Substitutions in a minibinder against a Hyphomicrobiales response regulatory domain

The target is a response regulatory domain-containing protein from Hyphomicrobiales.

Target sequence: MIARRVLILEDSLIIAMEAEEILHEIGVDTVEIASNLEQAIAAINADRYDFALLDVNLGEAMSFGFARLLMERGIPFGFVSGYSNTQDFPPDMQDVPLLVKPFDEMAMQHFLGKLFDDK

Starting binder: MTPEQRRFLSDLATVVRFRLDRIASFAGEGTGPGRREARRLSRRLPIALPRMAVAFARIVERNAREAAAQ

Co-folded model of the target and the binder:
């Protein structure tokens, strides 16, 4: 499936821009960047998204609550993290696909393959 | 420098270093495919740099406007 609209929840603008560039190269039409939870919530209320990338640590907050909202709305998502260990994640999110920073096109493509294989 | 600006520069350094490490890795393979990938990555980095500079300038301008509004 080629995704047409993707949300990136990431408070580091440069990291979000890297992900955006890679997603466009893979064929994503539109990438929206939200730098905080308020922006992310507003974004999913305003438009439909084919999937989302959620940085785990947003500085003052974690993204797990927003992840639950995406689960409720049936929006596929995966986590972005500087760390590969998910043992501290909520139990029902430990199998959510993870993209470790820094990443490249191959890491993103592998991550997206996991995301859309439905487990 | 604000904490946001410092973080942006730190993340930028990490991203640029990662791109350069990949270029070096592919070039160092000593294979045709490796050299082609290194060249592809080498052409893309200079294209990305102006976008990164503009993004930093916008953060600086926004932080200055926010400080003035308080």
């Amino acid at each position: 499936m080629i995704a047409r609209r993707v949300l990136i929840l990431e408070d580091s603008l440069i990291i979000a821009m890297e992900a955006e560039e890679i997603l466009h190269e893979i064929g994503v039409d539109t990438v929206e960047i939200a730098s905080n939870l308020e922006q992310a919530i507003a974004a999913i209320n305003a438009d439909r998204y084919d999937f989302a990338l959620l940085d785990v640590n947003l500085g003052e907050a974690m993204s797990f609550g927003f992840a639950r909202l995406l689960m409720e709305r049936g929006i596929p998502f995966g986590f972005v993290s500087g760390y590969s260990n998910t043992q501290d994640f909520p139990p029902d999110m430990q199998d959510v696909p993870l993209l470790v920073k820094p990443f490249d096109e191959m890491a993103m493509q592998h991550f997206l393959g996991k995301l859309f294989d439905d487990k | 420098m604000t904490p946001e600006q410092r973080r942006f520069l730190s993340d930028l350094a990490t991203v640029v270093r990662f791109r350069l490490d990949r270029i070096a890795s592919f070039a160092g393979e000593g294979t045709g495919p490796g050299r082609r990938e290194a060249r592809r990555l080498s052409r893309r980095l200079p294209i990305a740099l102006p976008r990164m500079a503009v993004a930093f300038a916008r953060i600086v301008e926004r932080n200055a406007r926010e400080a003035a509004a308080q």

All structures and effects on binding described here are computed predictions, not measurements.

1. F18N/A48R gives much lower predicted affinity than the starting binder, which remains the parent, the design to beat. F18, in the binder's first helix, lies against target P102, F103 and D104, while A48, in the second, only grazes target E21. The variant cannot be placed reliably. A small polar asparagine probably covers the proline and phenylalanine poorly, though the new arginine may also contribute.

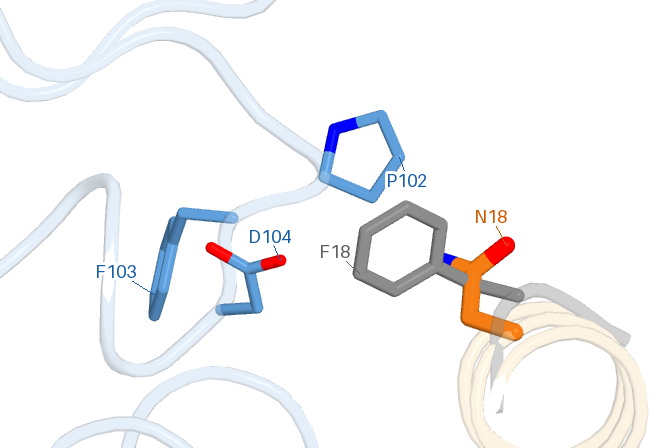
F18N beside target P102, F103 and D104, with the old side chain gray, the new one orange and target residues blue. Here and below, any dashes link polar atoms that lie close in one sampled model; some don't hold up in repeat predictions, and the text doesn't count them.

2. V15N/A48K is computed to be unfavorable. The parent's V15 rests against target E18, and the variant's binding mode is uncertain. Asparagine may spoil that packing, but its effect cannot be separated from that of lysine at binder position 48.

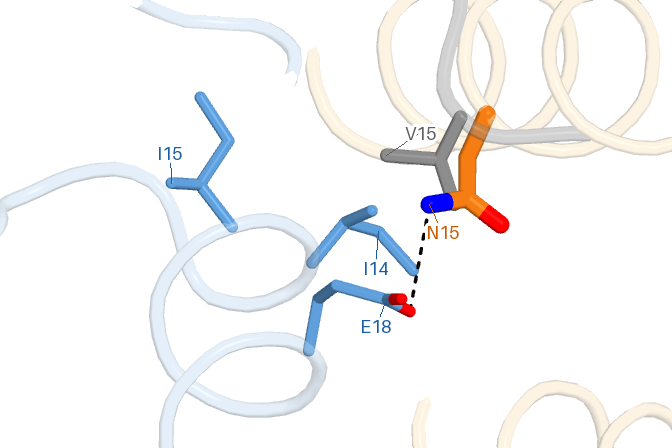
V15N with target I14, I15 and E18.

3. With R7M/R51K/A55G, predicted affinity is far lower. In the parent, R7 pairs with target E10 and D11, R51 meets target M17 and E20, and A55 touches target L13 and M17. No dependable complex emerges. Lost charge, shorter reach and a helix loosened by glycine are all plausible costs.

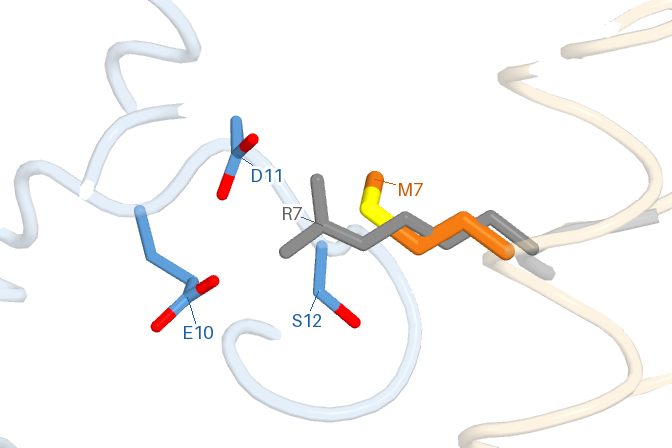
R7M with target E10, D11 and S12.

4. For P50E/M52F/A69L, predicted affinity is higher, and this design becomes the parent. Binder M52 contacts target I14, whereas F52 also reaches target M17; binder D11 meanwhile loses target I15. Positions 50 and 69 make no lasting target contact. The ring may cover the hydrophobic patch better, or removing proline may steady the second helix.

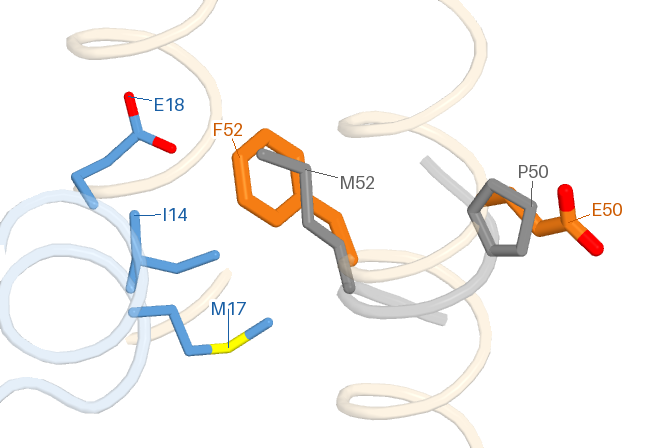
M52F/P50E with target I14, M17 and E18.

5. L20R/N63H leaves predicted affinity about the same and is not kept. Neither position engages the target consistently before or after substitution, which may explain the tolerance.

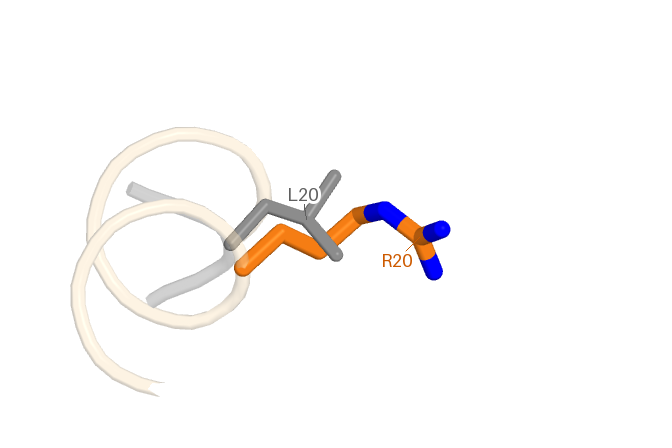
L20R, with no target residue near enough to draw.

6. F8L/F18Y/R22I is computed to be strongly unfavorable. The parent's F8 covers target L13 and I14, F18 sits on the target's P102–D104 loop, and R22 forms a salt bridge with target D104. Isoleucine cannot keep that bridge, but with both aromatic residues also changed and no reliable pose, the cause stays open.

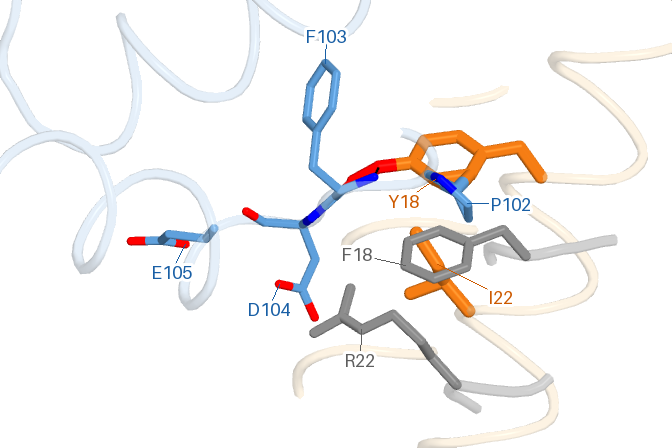
F18Y/R22I with target P102, F103, D104 and E105.

7. L12Y/R19V/F52M lowers predicted affinity sharply. Binder L12 and F52 both meet target I14 in the parent, and R19 pairs with target E18 and E21. The variant's placement is uncertain. Valine removes the charge facing those glutamates, and tyrosine may crowd the hydrophobic patch.

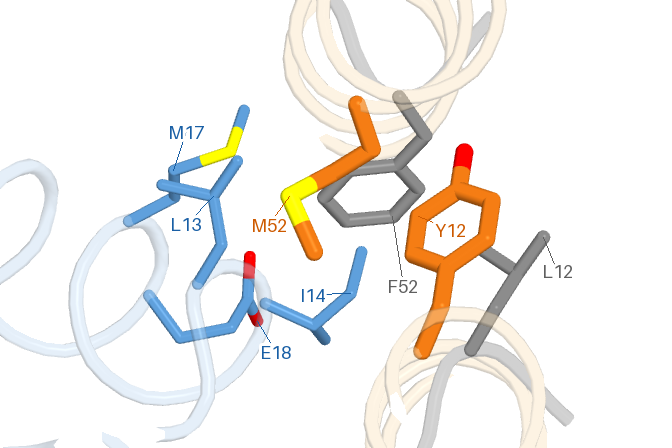
F52M/L12Y laid onto the parent's pose, with target L13, I14, M17 and E18.

8. Predicted affinity is lower for R7L/A55F. The salt bridge from binder R7 to target D11 gives way to a glancing leucine contact. F55 adds target L13 to alanine's contact with M17, and binder R51 switches from target E21 to E20. The added packing apparently fails to repay the lost charge pair, or the larger ring is itself a burden.

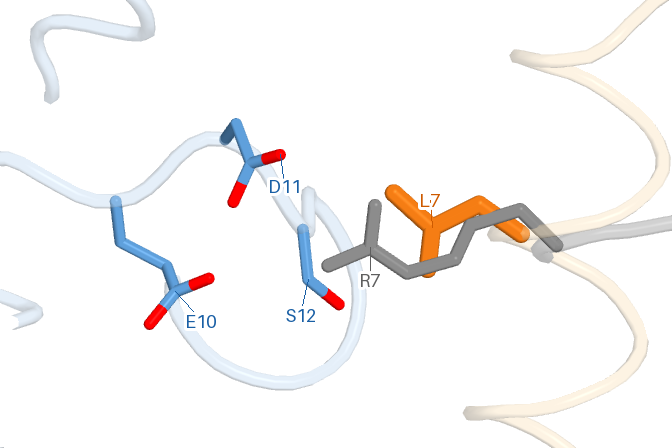
R7L with target E10, D11 and S12.

9. R7N/F18N/R19K has much lower predicted affinity. Its contacts cannot be modelled with confidence. Lysine keeps the charge facing target E18 and E21, so the likelier costs are the missing arginine at target D11 and the missing ring at target P102 and F103.

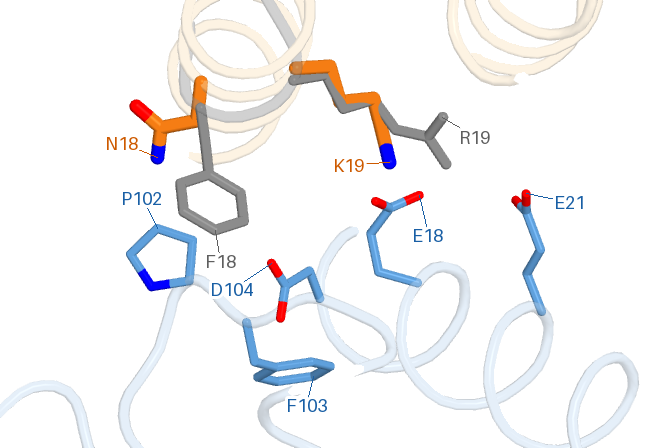
R19K/F18N laid onto the parent's pose, with target E18, E21, P102, F103 and D104.

10. F52A/A68L is computed to be roughly neutral, and the parent stays. A52 only brushes target I14 and M17, where F52 packs, and position 68 has no steady contact either way. The ring therefore seems dispensable here, a reason not to credit the gain in design 4 to M52F alone.

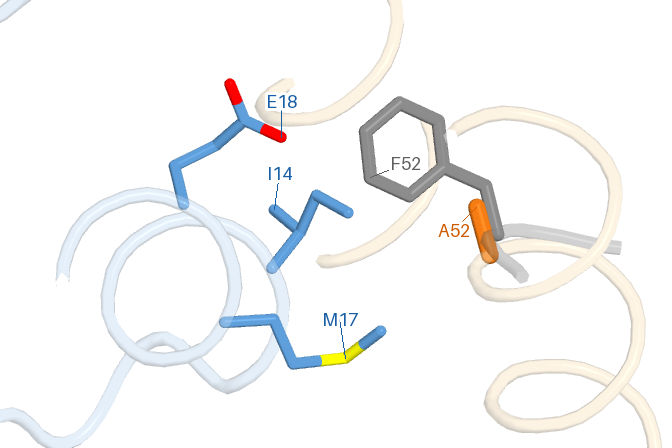
F52A with target I14, M17 and E18.

11. With F8L/F52N, predicted affinity is lower. L8 keeps target I14 but trades L13 for S12, N52 loses target M17, and binder L12 loses target I14. New contacts from binder D11, R51 and A55 to target I15, E20 and L13, respectively, do not appear to compensate. Since alanine seems tolerated at 52, asparagine's polarity or the loss of F8 is a likelier cause than reduced size at 52.

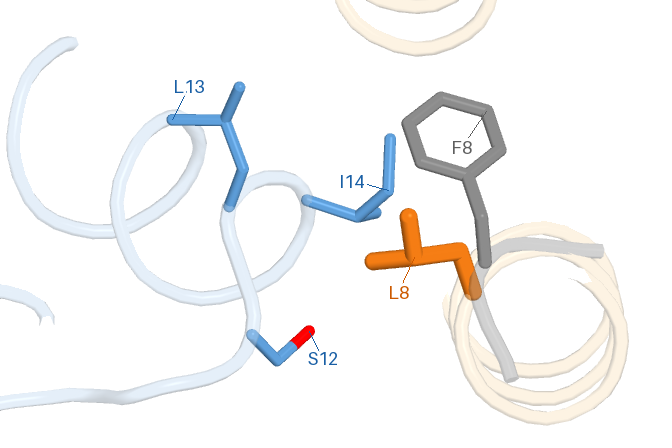
F8L with target S12, L13 and I14.

12. F8L/D11L is computed to be very unfavorable. In the parent, the binder's own D11 hydrogen-bonds to target S12 and, like F8, touches target I14. The variant has no trustworthy pose. A leucine side chain cannot make that hydrogen bond, which may compound any cost of F8L.

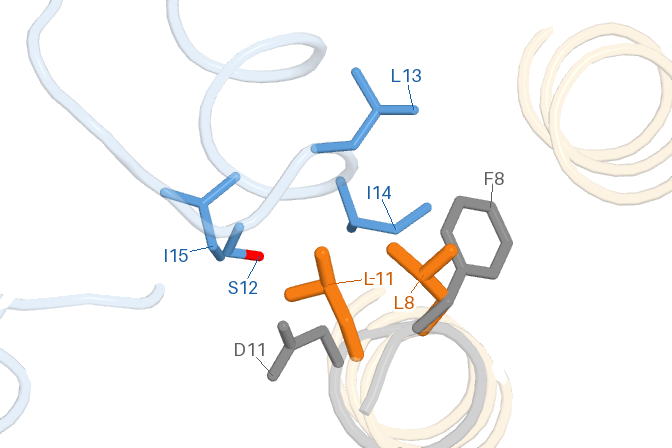
D11L/F8L laid onto the parent's pose, with target S12, L13, I14 and I15.

13. Predicted affinity is far lower with F8Y/R51Y. The parent's R51 lies along target M17 and pairs with target E21, offering both packing and a charge that tyrosine lacks. Y8 could also press a hydroxyl against target L13 and I14. Both explanations are tentative, as the variant finds no clear binding mode.

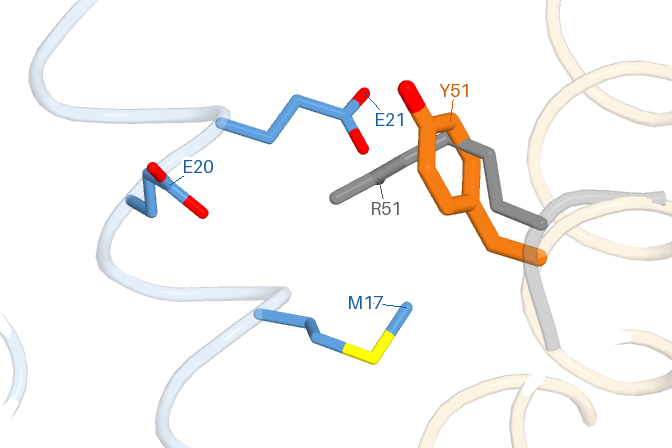
R51Y laid onto the parent's pose, with target M17, E20 and E21.

14. R19K/A55W is computed to be strongly unfavorable. K19 keeps the salt bridge to target E18 but loses E21. W55 touches target L13 as well as M17, and binder R51 gains target E20. Arginine's broad charged group may span the glutamates better than lysine does, or tryptophan may be too bulky despite its added contact.

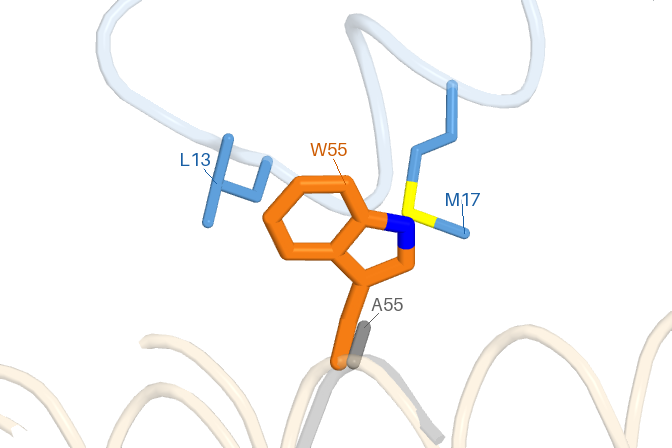
A55W with target L13 and M17.

15. P46R/N63H is computed to be favorable and is carried forward. Neither position holds a steady target contact before or after, though binder R51 gains a salt bridge to target E20. N63H also appears in the neutral design 5, which points toward P46R without isolating it. Replacing proline may regularize the second helix, and positive charge may suit this acidic target.

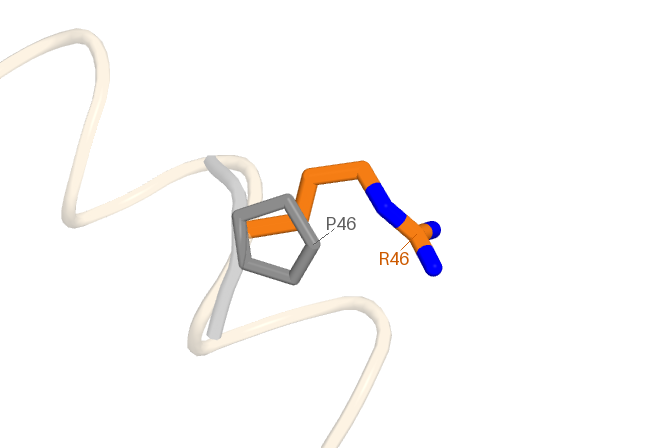
P46R, with no target residue near enough to draw.

16. F18G/A55L/I59L gives much lower predicted affinity than the new parent. There, F18 covers the target's P102–D104 loop, A55 meets target M17, and I59 skims target L13. The variant's pose is unresolved. Glycine removes the ring and may weaken the first helix, while leucine may crowd position 55.

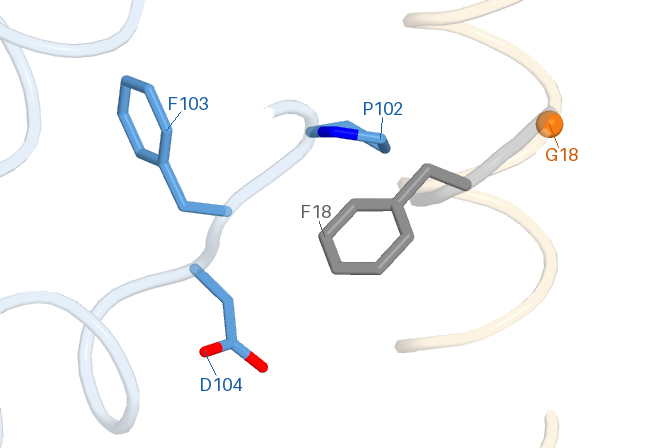
F18G laid onto the parent's pose, with target P102, F103 and D104.

17. For R44N/F52T, predicted affinity is far lower. The parent's R44 forms salt bridges with target E21, E25 and E105, and F52 lies against target I14 and M17. No reliable complex is obtained. Losing the charge at that acidic cluster is a likely cause, although a polar threonine at 52 may add to it.

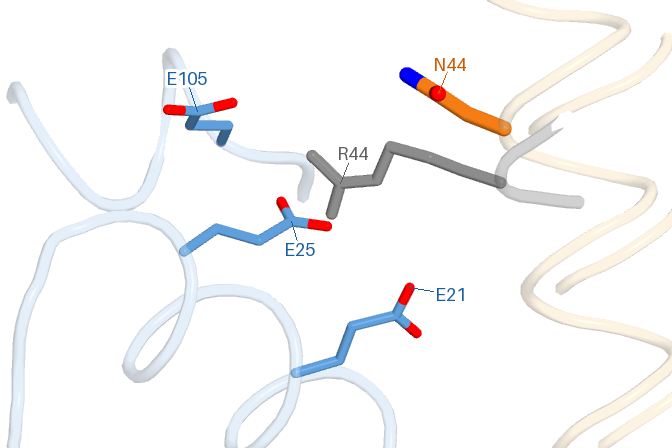
R44N with target E21, E25 and E105.

The best design overall is design 15, which carries P46R/P50E/M52F/N63H/A69L relative to the start. Its predicted affinity is much higher than the starting binder's, and its interface is modelled with confidence.

Final binder: MTPEQRRFLSDLATVVRFRLDRIASFAGEGTGPGRREARRLSRRLRIALERFAVAFARIVERHAREAALQ

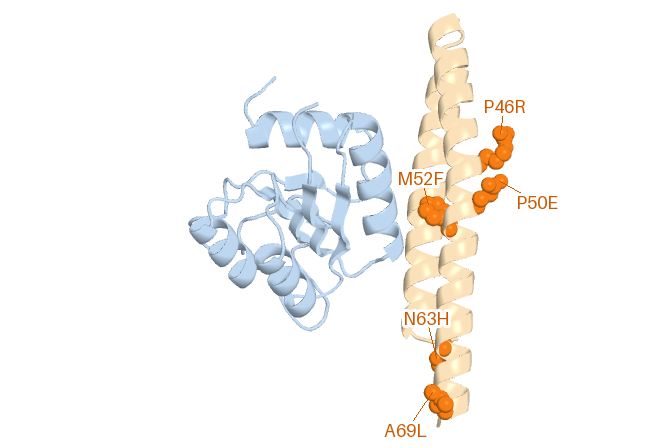
The final complex, with the target pale blue, the binder pale orange and side chains that differ from the start as orange spheres.

The predictions favor a binder that covers the target's hydrophobic patches and meets the surrounding acidic residues with arginines. Binder F8, L12, V15, F52 and A55 cover target L13, I14 and M17. Binder F18 lies on the target's P102–D104 loop, with T14 alongside, and binder D11 hydrogen-bonds to target S12. Among the binder's arginines, R7 pairs with target D11, R19 with E18 and E21, R22 with D104, R40 with E105, R44 with E21, E25 and E105, and R51 with E20 and E21.

Because every design combines substitutions, preferences at single positions remain inferences. The predictions favor keeping those arginines, phenylalanine at 8 and 18, aspartate at 11, alanine at 55, and a nonpolar residue, large or small, at 52. They disfavor designs that remove interface charges, put polar groups on the hydrophobic patches or enlarge position 55. Both computed gains include replacing a proline in the second helix, which suggests that positions outside the interface also deserve attention.